# Substitutions in a minibinder against a TPR repeat-containing protein

The target is a TPR repeat-containing protein from Chlorobiaceae.

Target sequence: MMHYKRVFPFFLLILCFGFSACGPNAKDLNTSGIEKLKNEDYEGALEDFTKAVEKDPEFAESYLNRGFVYGNRGELQEALADFNKAIEMDSGYVEAYYNRGFIYGFFEEFDKAVADFDKVIELNPKDAEAYINRALIRSRIGDREGELADLKKAAALGDPTARNWLDDNGVEWEDAGKSSDSAENPE

Starting binder, 63 residues: MKKTIRSLRAKRAIVFAIYLFLKKELEENEDLSEEEKEEIEEIMDDLMIIYFSFQFKYFIENE

Here is the predicted structure of the unmutated complex.
């Protein structure tokens, strides 16, 4: 009986199947996808990021990058699903909250957009653009007081757009450490 | 590097502001023709695509 020959195919299958070092890992696939984005090969990038998350379903960066490809293709529901996955895998992933907040804004799900910008601000309280983006949503939903508070925060952080808007609308704002003697209009 | 990241975020905020403005026009401006509404919707779709294109530019510039 040739039992040894039947074992050889099984050992070969175990070696090939059990050793993913023979092919690219998730990090290599993610790097390859980024390079394809640089060359405007969006379909190839999408394939690489998809393989990356199949190899490592907890790889938050590959979900984020695939979400960008879907967004660039106008496939916003697919982008949203991937940004949700990125956040599930890394709950401190600032860029994923940023992008999900924008998608919720595009869908007019404004309460969810505000919540995502709240999280960006919690993680990065000196990010003036996050306050500006939350102010934009708050303007849309008629939250005048919240809008002004966010614009004042952005202005205090040095954002020239927020400063100019507040000045143009006759709204006072406070630069930390500035005296009233230096409060001639900046410009 | 940090200048590039802030520039990216500022560009995203500008695109977002324009998108929200155009969306408000679609909802509130009763003088728009159907052709003008379709053109605005096409511009808004392009703005969404442009938003995501800024991330690709960041990858290129961050060599």
């Amino acid at each position: 009986m040739m039992h040894y020959k039947r074992v050889f195919p099984f050992f070969l299958l175990i070696l090939c199947f059990g050793f993913s070092a023979c092919g690219p890992n998730a990090k290599d696939l993610n790097t390859s996808g980024i390079e394809k984005l640089k060359n405007e090969d969006y379909e190839g990038a999408l394939e690489d990021f998809t393989k990356a998350v199949e190899k490592d379903p907890e790889f938050a960066e590959s979900y984020l990058n695939r979400g960008f490809v879907y967004g660039n293709r106008g496939e916003l529901q697919e982008a949203l699903a991937d940004f949700n996955k990125a956040i599930e895998m890394d709950s401190g992933y600032v860029e994923a909250y940023y992008n999900r907040g924008f998608i919720y804004g595009f869908f007019e799900e404004f309460d969810k957009a505000v919540a995502d910008f709240d999280k960006v601000i919690e993680l990065n309280p000196k990010d003036a653009e996050a306050y500006i983006n939350r102010a934009l949503i708050r303007s849309r939903i008629g939250d005048r007081e919240g809008e002004l508070a966010d614009l004042k925060k952005a202005a205090a952080l040095g954002d020239p757009t927020a400063r100019n808007w507040l000045d143009d609308n006759g709204v006072e704002w406070e630069d930390a450490g500035k005296s009233s003697d230096s409060a001639e209009n900046p410009e | 590097m940090k200048k590039t990241i802030r520039s990216l975020r500022a560009k995203r905020a500008i695109v977002f502001a324009i998108y929200l403005f155009l969306k408000k026009e679609l909802e509130e401006n009763e003088d728009l023709s159907e052709e003008e509404k379709e053109e605005i919707e096409e511009i808004m779709d392009d703005l969404m695509i442009i938003y995501f294109s800024f991330q690709f530019k960041y990858f290129i510039e961050n060599e």

All structures and outcomes here are computed predictions, and none has been checked by experiment.

1. Binder F56, on helix 2, rests against target L37, Y42, F68 and N72. Does F56I give the target a stronger partner than the starting design? Yes, a stronger one is predicted. Isoleucine keeps the same neighbours and binder I60 now reaches target L37, although binder R12 loses its salt bridge to target E95. The smaller, branched side chain probably fits this largely hydrophobic patch better. This variant becomes the parent, the best design so far and the basis for further substitutions.

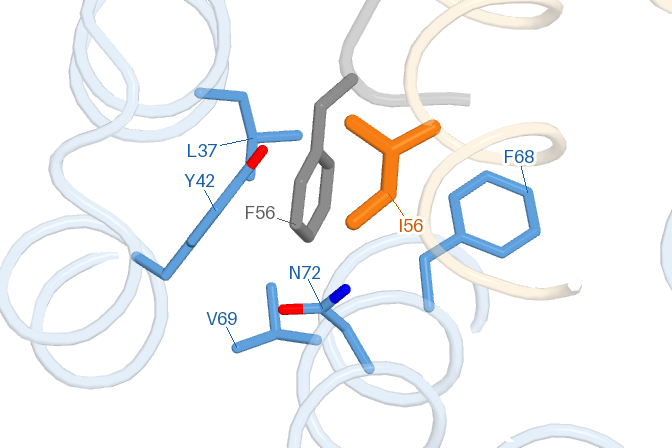
F56I, with the old side chain in gray, the new one in orange, and target L37, Y42, F68 and N72 in blue. Each close-up shows one of several predicted models, with close polar atoms joined by dashes; a bond that most other predictions lack is treated as absent in the text.

2. On helix 1, binder K24 lies against target R140. Might the K24R variant bind more poorly? No, predicted binding is similar, and the parent stays. Arginine keeps the contact while placing its positive charge near that of R140. Exchanging one long, basic side chain for another seems to offer little here.

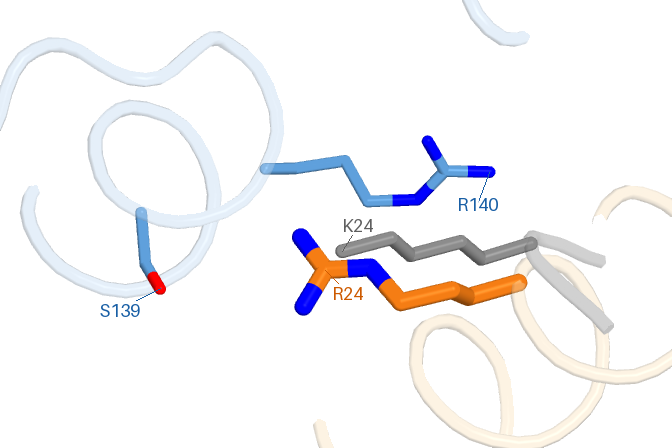
K24R beside target S139 and R140.

3. Binder S53, on helix 2, hydrogen-bonds to target N72. Does S53A improve complementarity at the interface? No, modelled binding is unchanged, so serine remains. Alanine has no hydroxyl and only grazes N72, which suggests that the hydrogen bond contributes little.

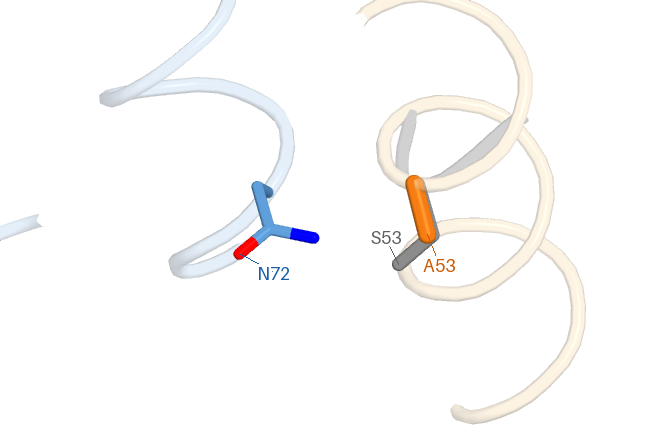
S53A next to target N72.

4. Binder Q55, on helix 2, touches target F68 and N99 and hydrogen-bonds to E95. How does the Q55Y variant bind compared with the parent? It is predicted to bind more weakly and is dropped. Tyrosine still meets F68 and hydrogen-bonds to target N65, but leaves E95 and N99. Binder F16, Y19 and I56 also lose contacts, so the bulky ring may disturb how both helices sit.

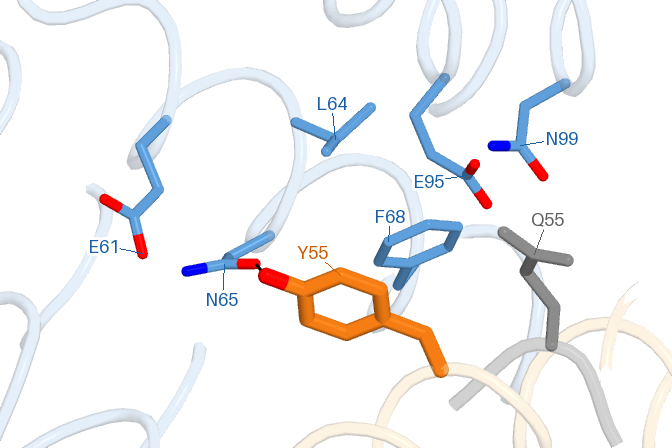
Q55Y among target N65, F68, E95 and N99.

5. Binder I49, on helix 2, only brushes target G71, N72 and G74. Where does the I49L variant stand relative to the parent? It is level in predicted binding and is not kept. Leucine skims the same residues along with target R73, apparently too lightly for the change in branching to matter.

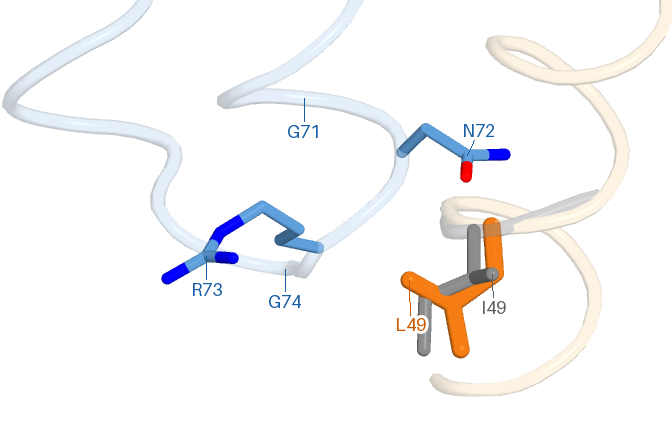
I49L near target G71, N72, R73 and G74.

6. Binder A13, on helix 1, makes only slight contact with target E129, I132, N133 and L136. Does A13R give the target a stronger partner? Yes, the model predicts a stronger one. Arginine lies along E129 and I132 and forms a salt bridge with E129. Its length and charge probably let it use a surface that alanine could hardly reach. A13R joins F56I in the parent.

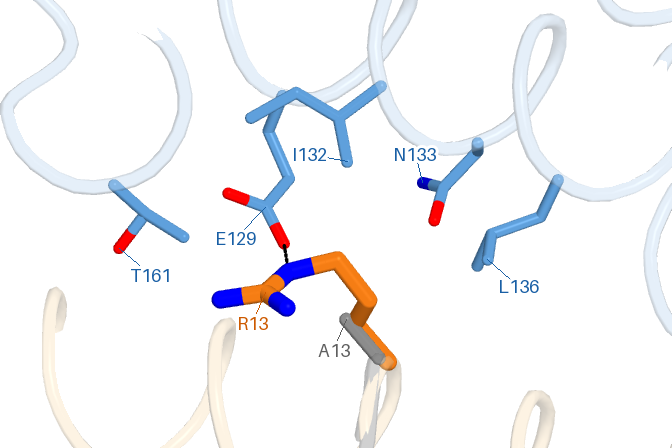
A13R facing target E129, I132, N133 and L136.

7. Binder L20, on helix 1, contacts target F110. Might L20M be expected to weaken binding? Yes, poorer binding is expected, and leucine stays. Methionine keeps F110 and adds target R140, while binder R13 gains a hydrogen bond to target T161. These contacts do not explain the decline, though holding the more flexible methionine in place may carry a cost.

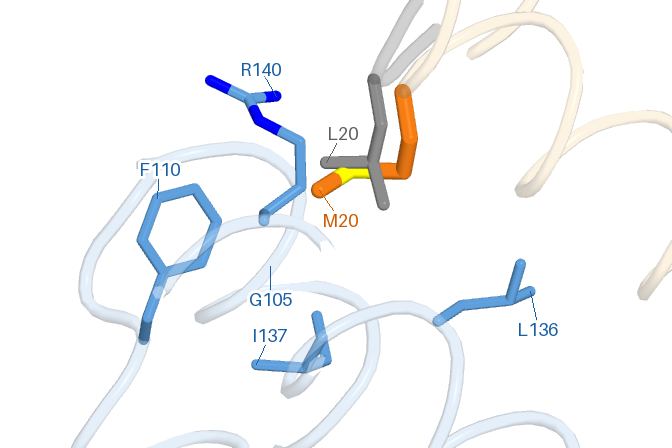
L20M with target F110, L136, I137 and R140.

8. Binder Y58, on helix 2, scarcely reaches target E95. Does Y58K make the interface more complementary? No, computed binding is about the same, and the parent stands. Lysine does form a salt bridge with E95. The attraction may be offset by the cost of drawing both charged groups partly out of water.

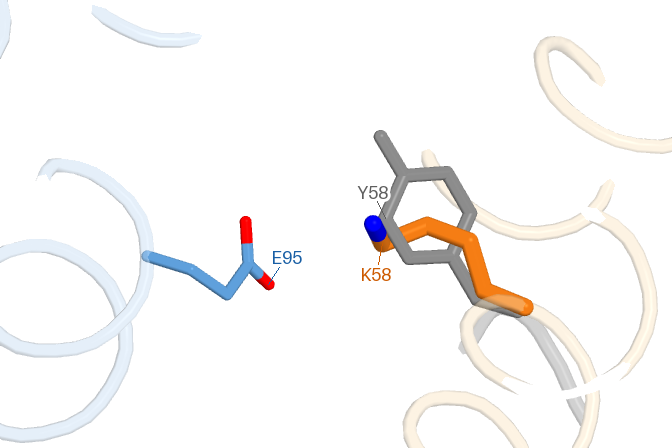
Y58K opposite target E95.

9. Binder K23, on helix 1, leans on E108 in a target loop. How does the K23Q variant compare with the parent? It is predicted to bind more tightly. Glutamine keeps the E108 contact and hydrogen-bonds to target R140 and the backbone of G105 and F106. Nearby, binder L20 trades target F110 for I137. A neutral amide can both donate and accept hydrogen bonds, which likely suits a site shared by backbone groups and an arginine. K23Q is carried forward.

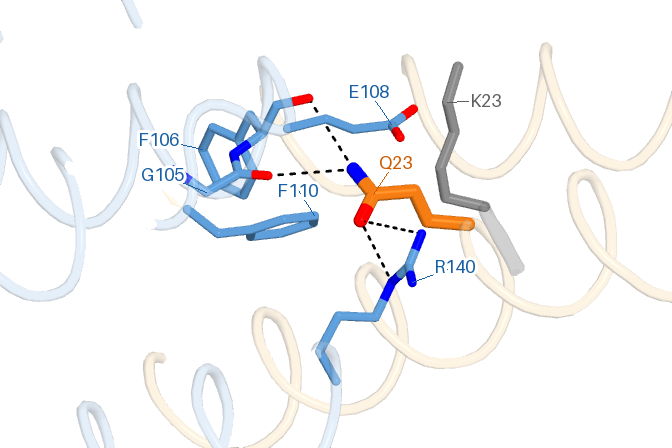
K23Q among target G105, F106, E108 and R140.

10. Binder L20 now sits against target L136, I137 and R140. Where does L20K place the design relative to the parent? Far behind in predicted binding, so it is discarded. The binder adopts a different pose, with lysine hydrogen-bonding to target S139, forming a salt bridge with E147 and touching W165. The original hydrophobic site probably cannot accommodate a charge.

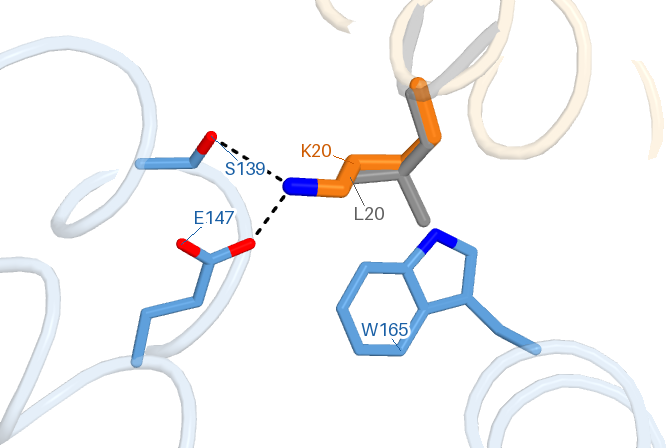
L20K with target S139, E147 and W165, the old binder overlaid on the new pose.

11. Binder I56 nestles among target L37, Y42, F68 and N72. Does I56L make a stronger partner for the target? No, a weaker one is predicted, and isoleucine stays. Leucine touches the same residues, so the contacts alone give no explanation. Since phenylalanine also trails isoleucine, the patch may favor a side chain that branches close to the backbone.

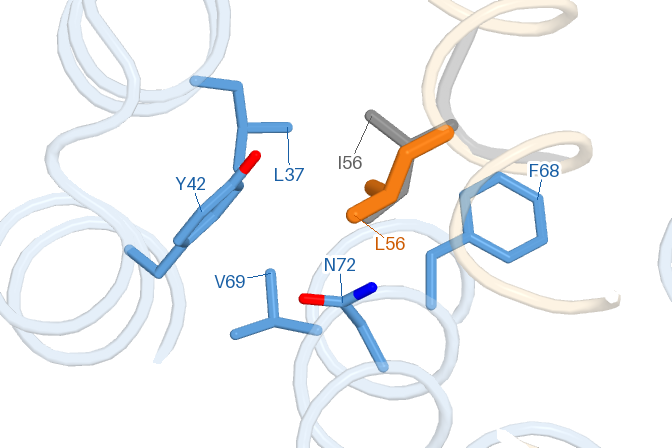
I56L surrounded by target L37, Y42, F68 and N72.

12. Binder R9, on helix 1, hydrogen-bonds to target Y98, forms a salt bridge with D127 and touches E129. Should we expect the R9Y variant to bind more poorly? Yes, predicted binding falls, and the substitution is set aside. Tyrosine retains only the E129 contact, presumably lacking the charge and geometry to engage D127 and Y98.

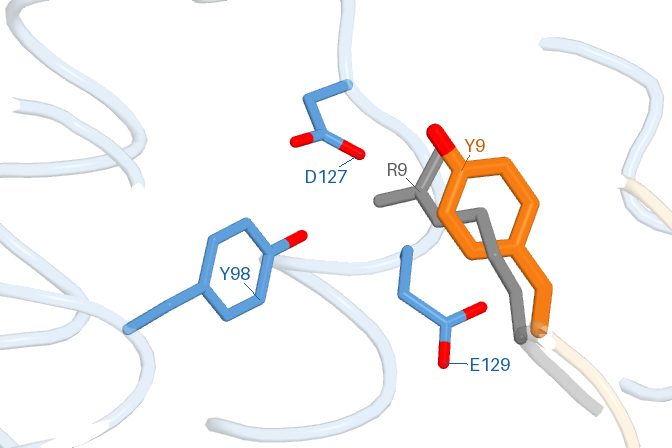
R9Y beside target Y98, D127 and E129.

13. Binder R9 therefore still engages target Y98, D127 and E129. Does R9H improve the fit? No, modelled binding worsens, and arginine is retained. Histidine, shorter and mostly uncharged at neutral pH, also keeps only E129. Both replacements point to a preference for a long, positive side chain here.

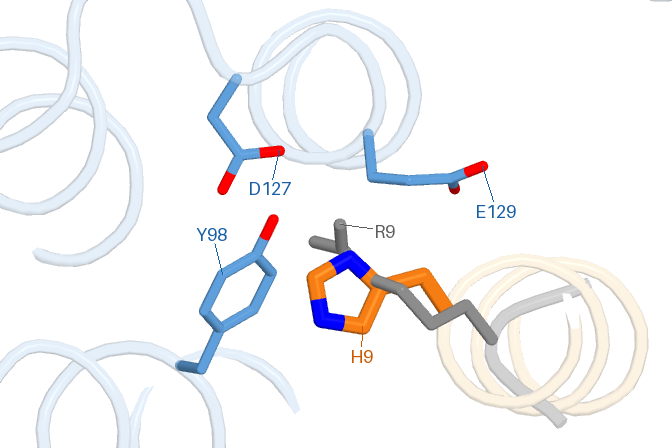
R9H beside target Y98, D127 and E129.

14. Binder M48, on helix 2, presses against target L76 and F106. How does the M48L variant bind relative to the parent? About equally, by prediction, so methionine remains. Leucine covers the same residues, suggesting that either hydrophobic side chain serves. Binder Y19 loses its hydrogen bond to the backbone of target F106 with no evident net cost.

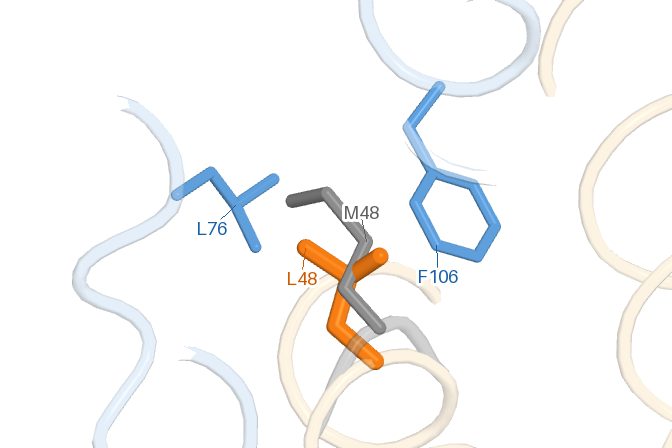
M48L near target L76 and F106.

15. Binder Y51, on helix 2, hydrogen-bonds to target N99 and lies against F102 and F106. Where does the Y51I variant stand? Its predicted binding is level with the parent's, and it is not adopted. Isoleucine loses the hydrogen bond but still meets both rings. Hydrophobic contact may be what matters here, although other shifts, including a salt bridge from binder R13 to target D159, could be compensating.

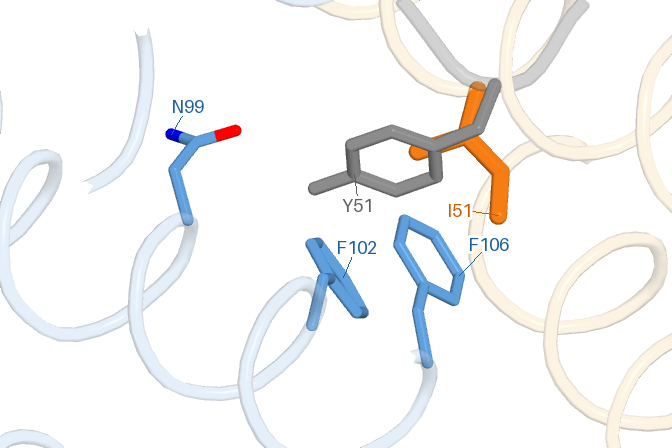
Y51I with target N99, F102 and F106.

16. Binder E63, in the C-terminal loop, touches target I34 and forms a salt bridge with K38. Does E63M offer the target a stronger partner? No, an equivalent one is predicted, leaving the parent unchanged. Methionine keeps I34 and gives up the salt bridge, which may be worth little at a potentially mobile chain end.

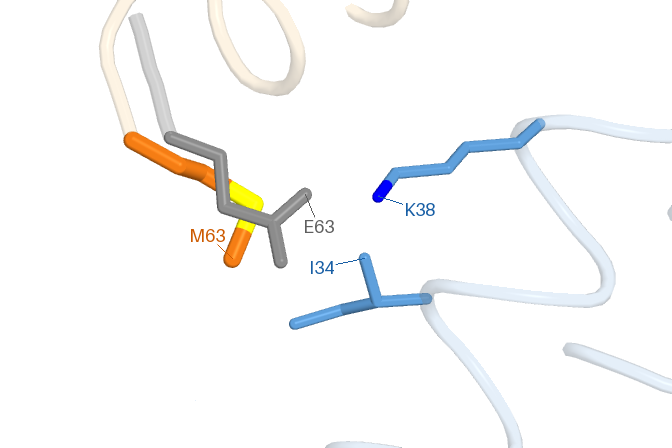
E63M next to target I34 and K38.

17. Binder F52, on helix 2, sits among target G71, N72, L76, F83 and I103. Might the F52M variant bind less well? Yes, weaker binding is expected, so phenylalanine stays. Methionine reaches only G71 and N72, and binder Y51 and S53 lose their hydrogen bonds to the target. Binder R13 and Q55 gain polar contacts, but these apparently cannot make up for an underfilled hydrophobic pocket.

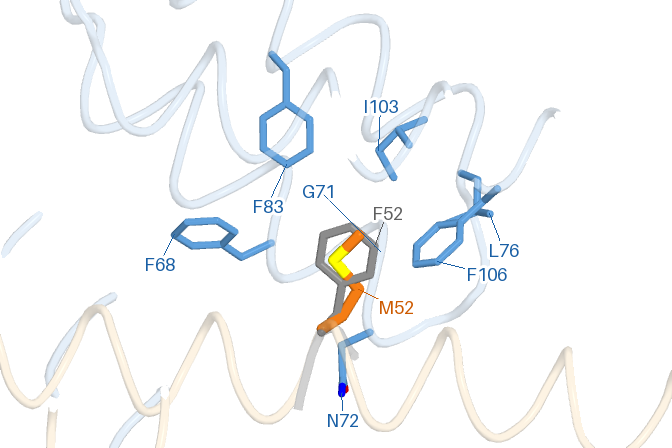
F52M among target G71, N72, L76, F83 and I103.

The best design overall is A13R/K23Q/F56I. It is predicted to bind far better than the starting design, and its interface is modelled with confidence.

Final binder: MKKTIRSLRAKRRIVFAIYLFLQKELEENEDLSEEEKEEIEEIMDDLMIIYFSFQIKYFIENE

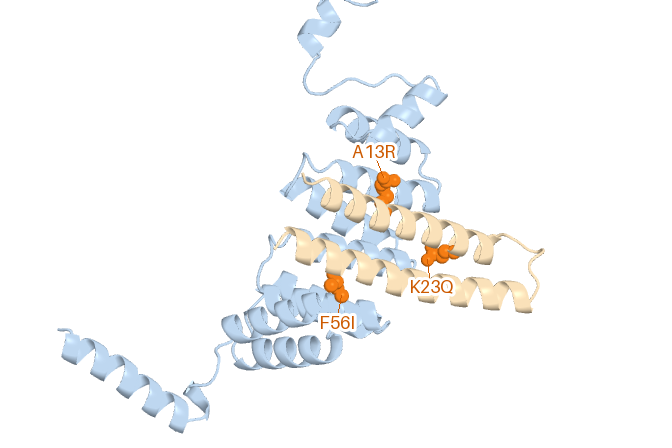
The final complex, with the target in pale blue, the binder in pale orange, and the side chains from A13R/K23Q/F56I as orange spheres.

For this target, the predictions favor a closely fitted hydrophobic face spanning both binder helices. On helix 2, that means an aromatic ring at 52, reaching target L76, F83 and I103, and isoleucine at 56, against target L37, Y42 and F68. On helix 1, it means leucine at 20, beside target L136 and I137. Binder F16 and F59 also contact hydrophobic surfaces, but no variant tests their importance.

Around that face, the predictions favor particular polar side chains: arginine at binder positions 9 and 13 for the target's acidic D127 and E129, glutamine at 23 for target R140 and the G105 and F106 backbone, and glutamine over tyrosine at 55, near target E95. Binder positions 24, 48, 49, 51, 53, 58 and 63 each tolerate the substitution tried, even where a hydrogen bond or salt bridge comes or goes.

The change to avoid most, according to the models, is lysine at binder position 20. They also disfavor methionine at 20 or 52, leucine or phenylalanine at 56, and a ring in place of arginine at 9.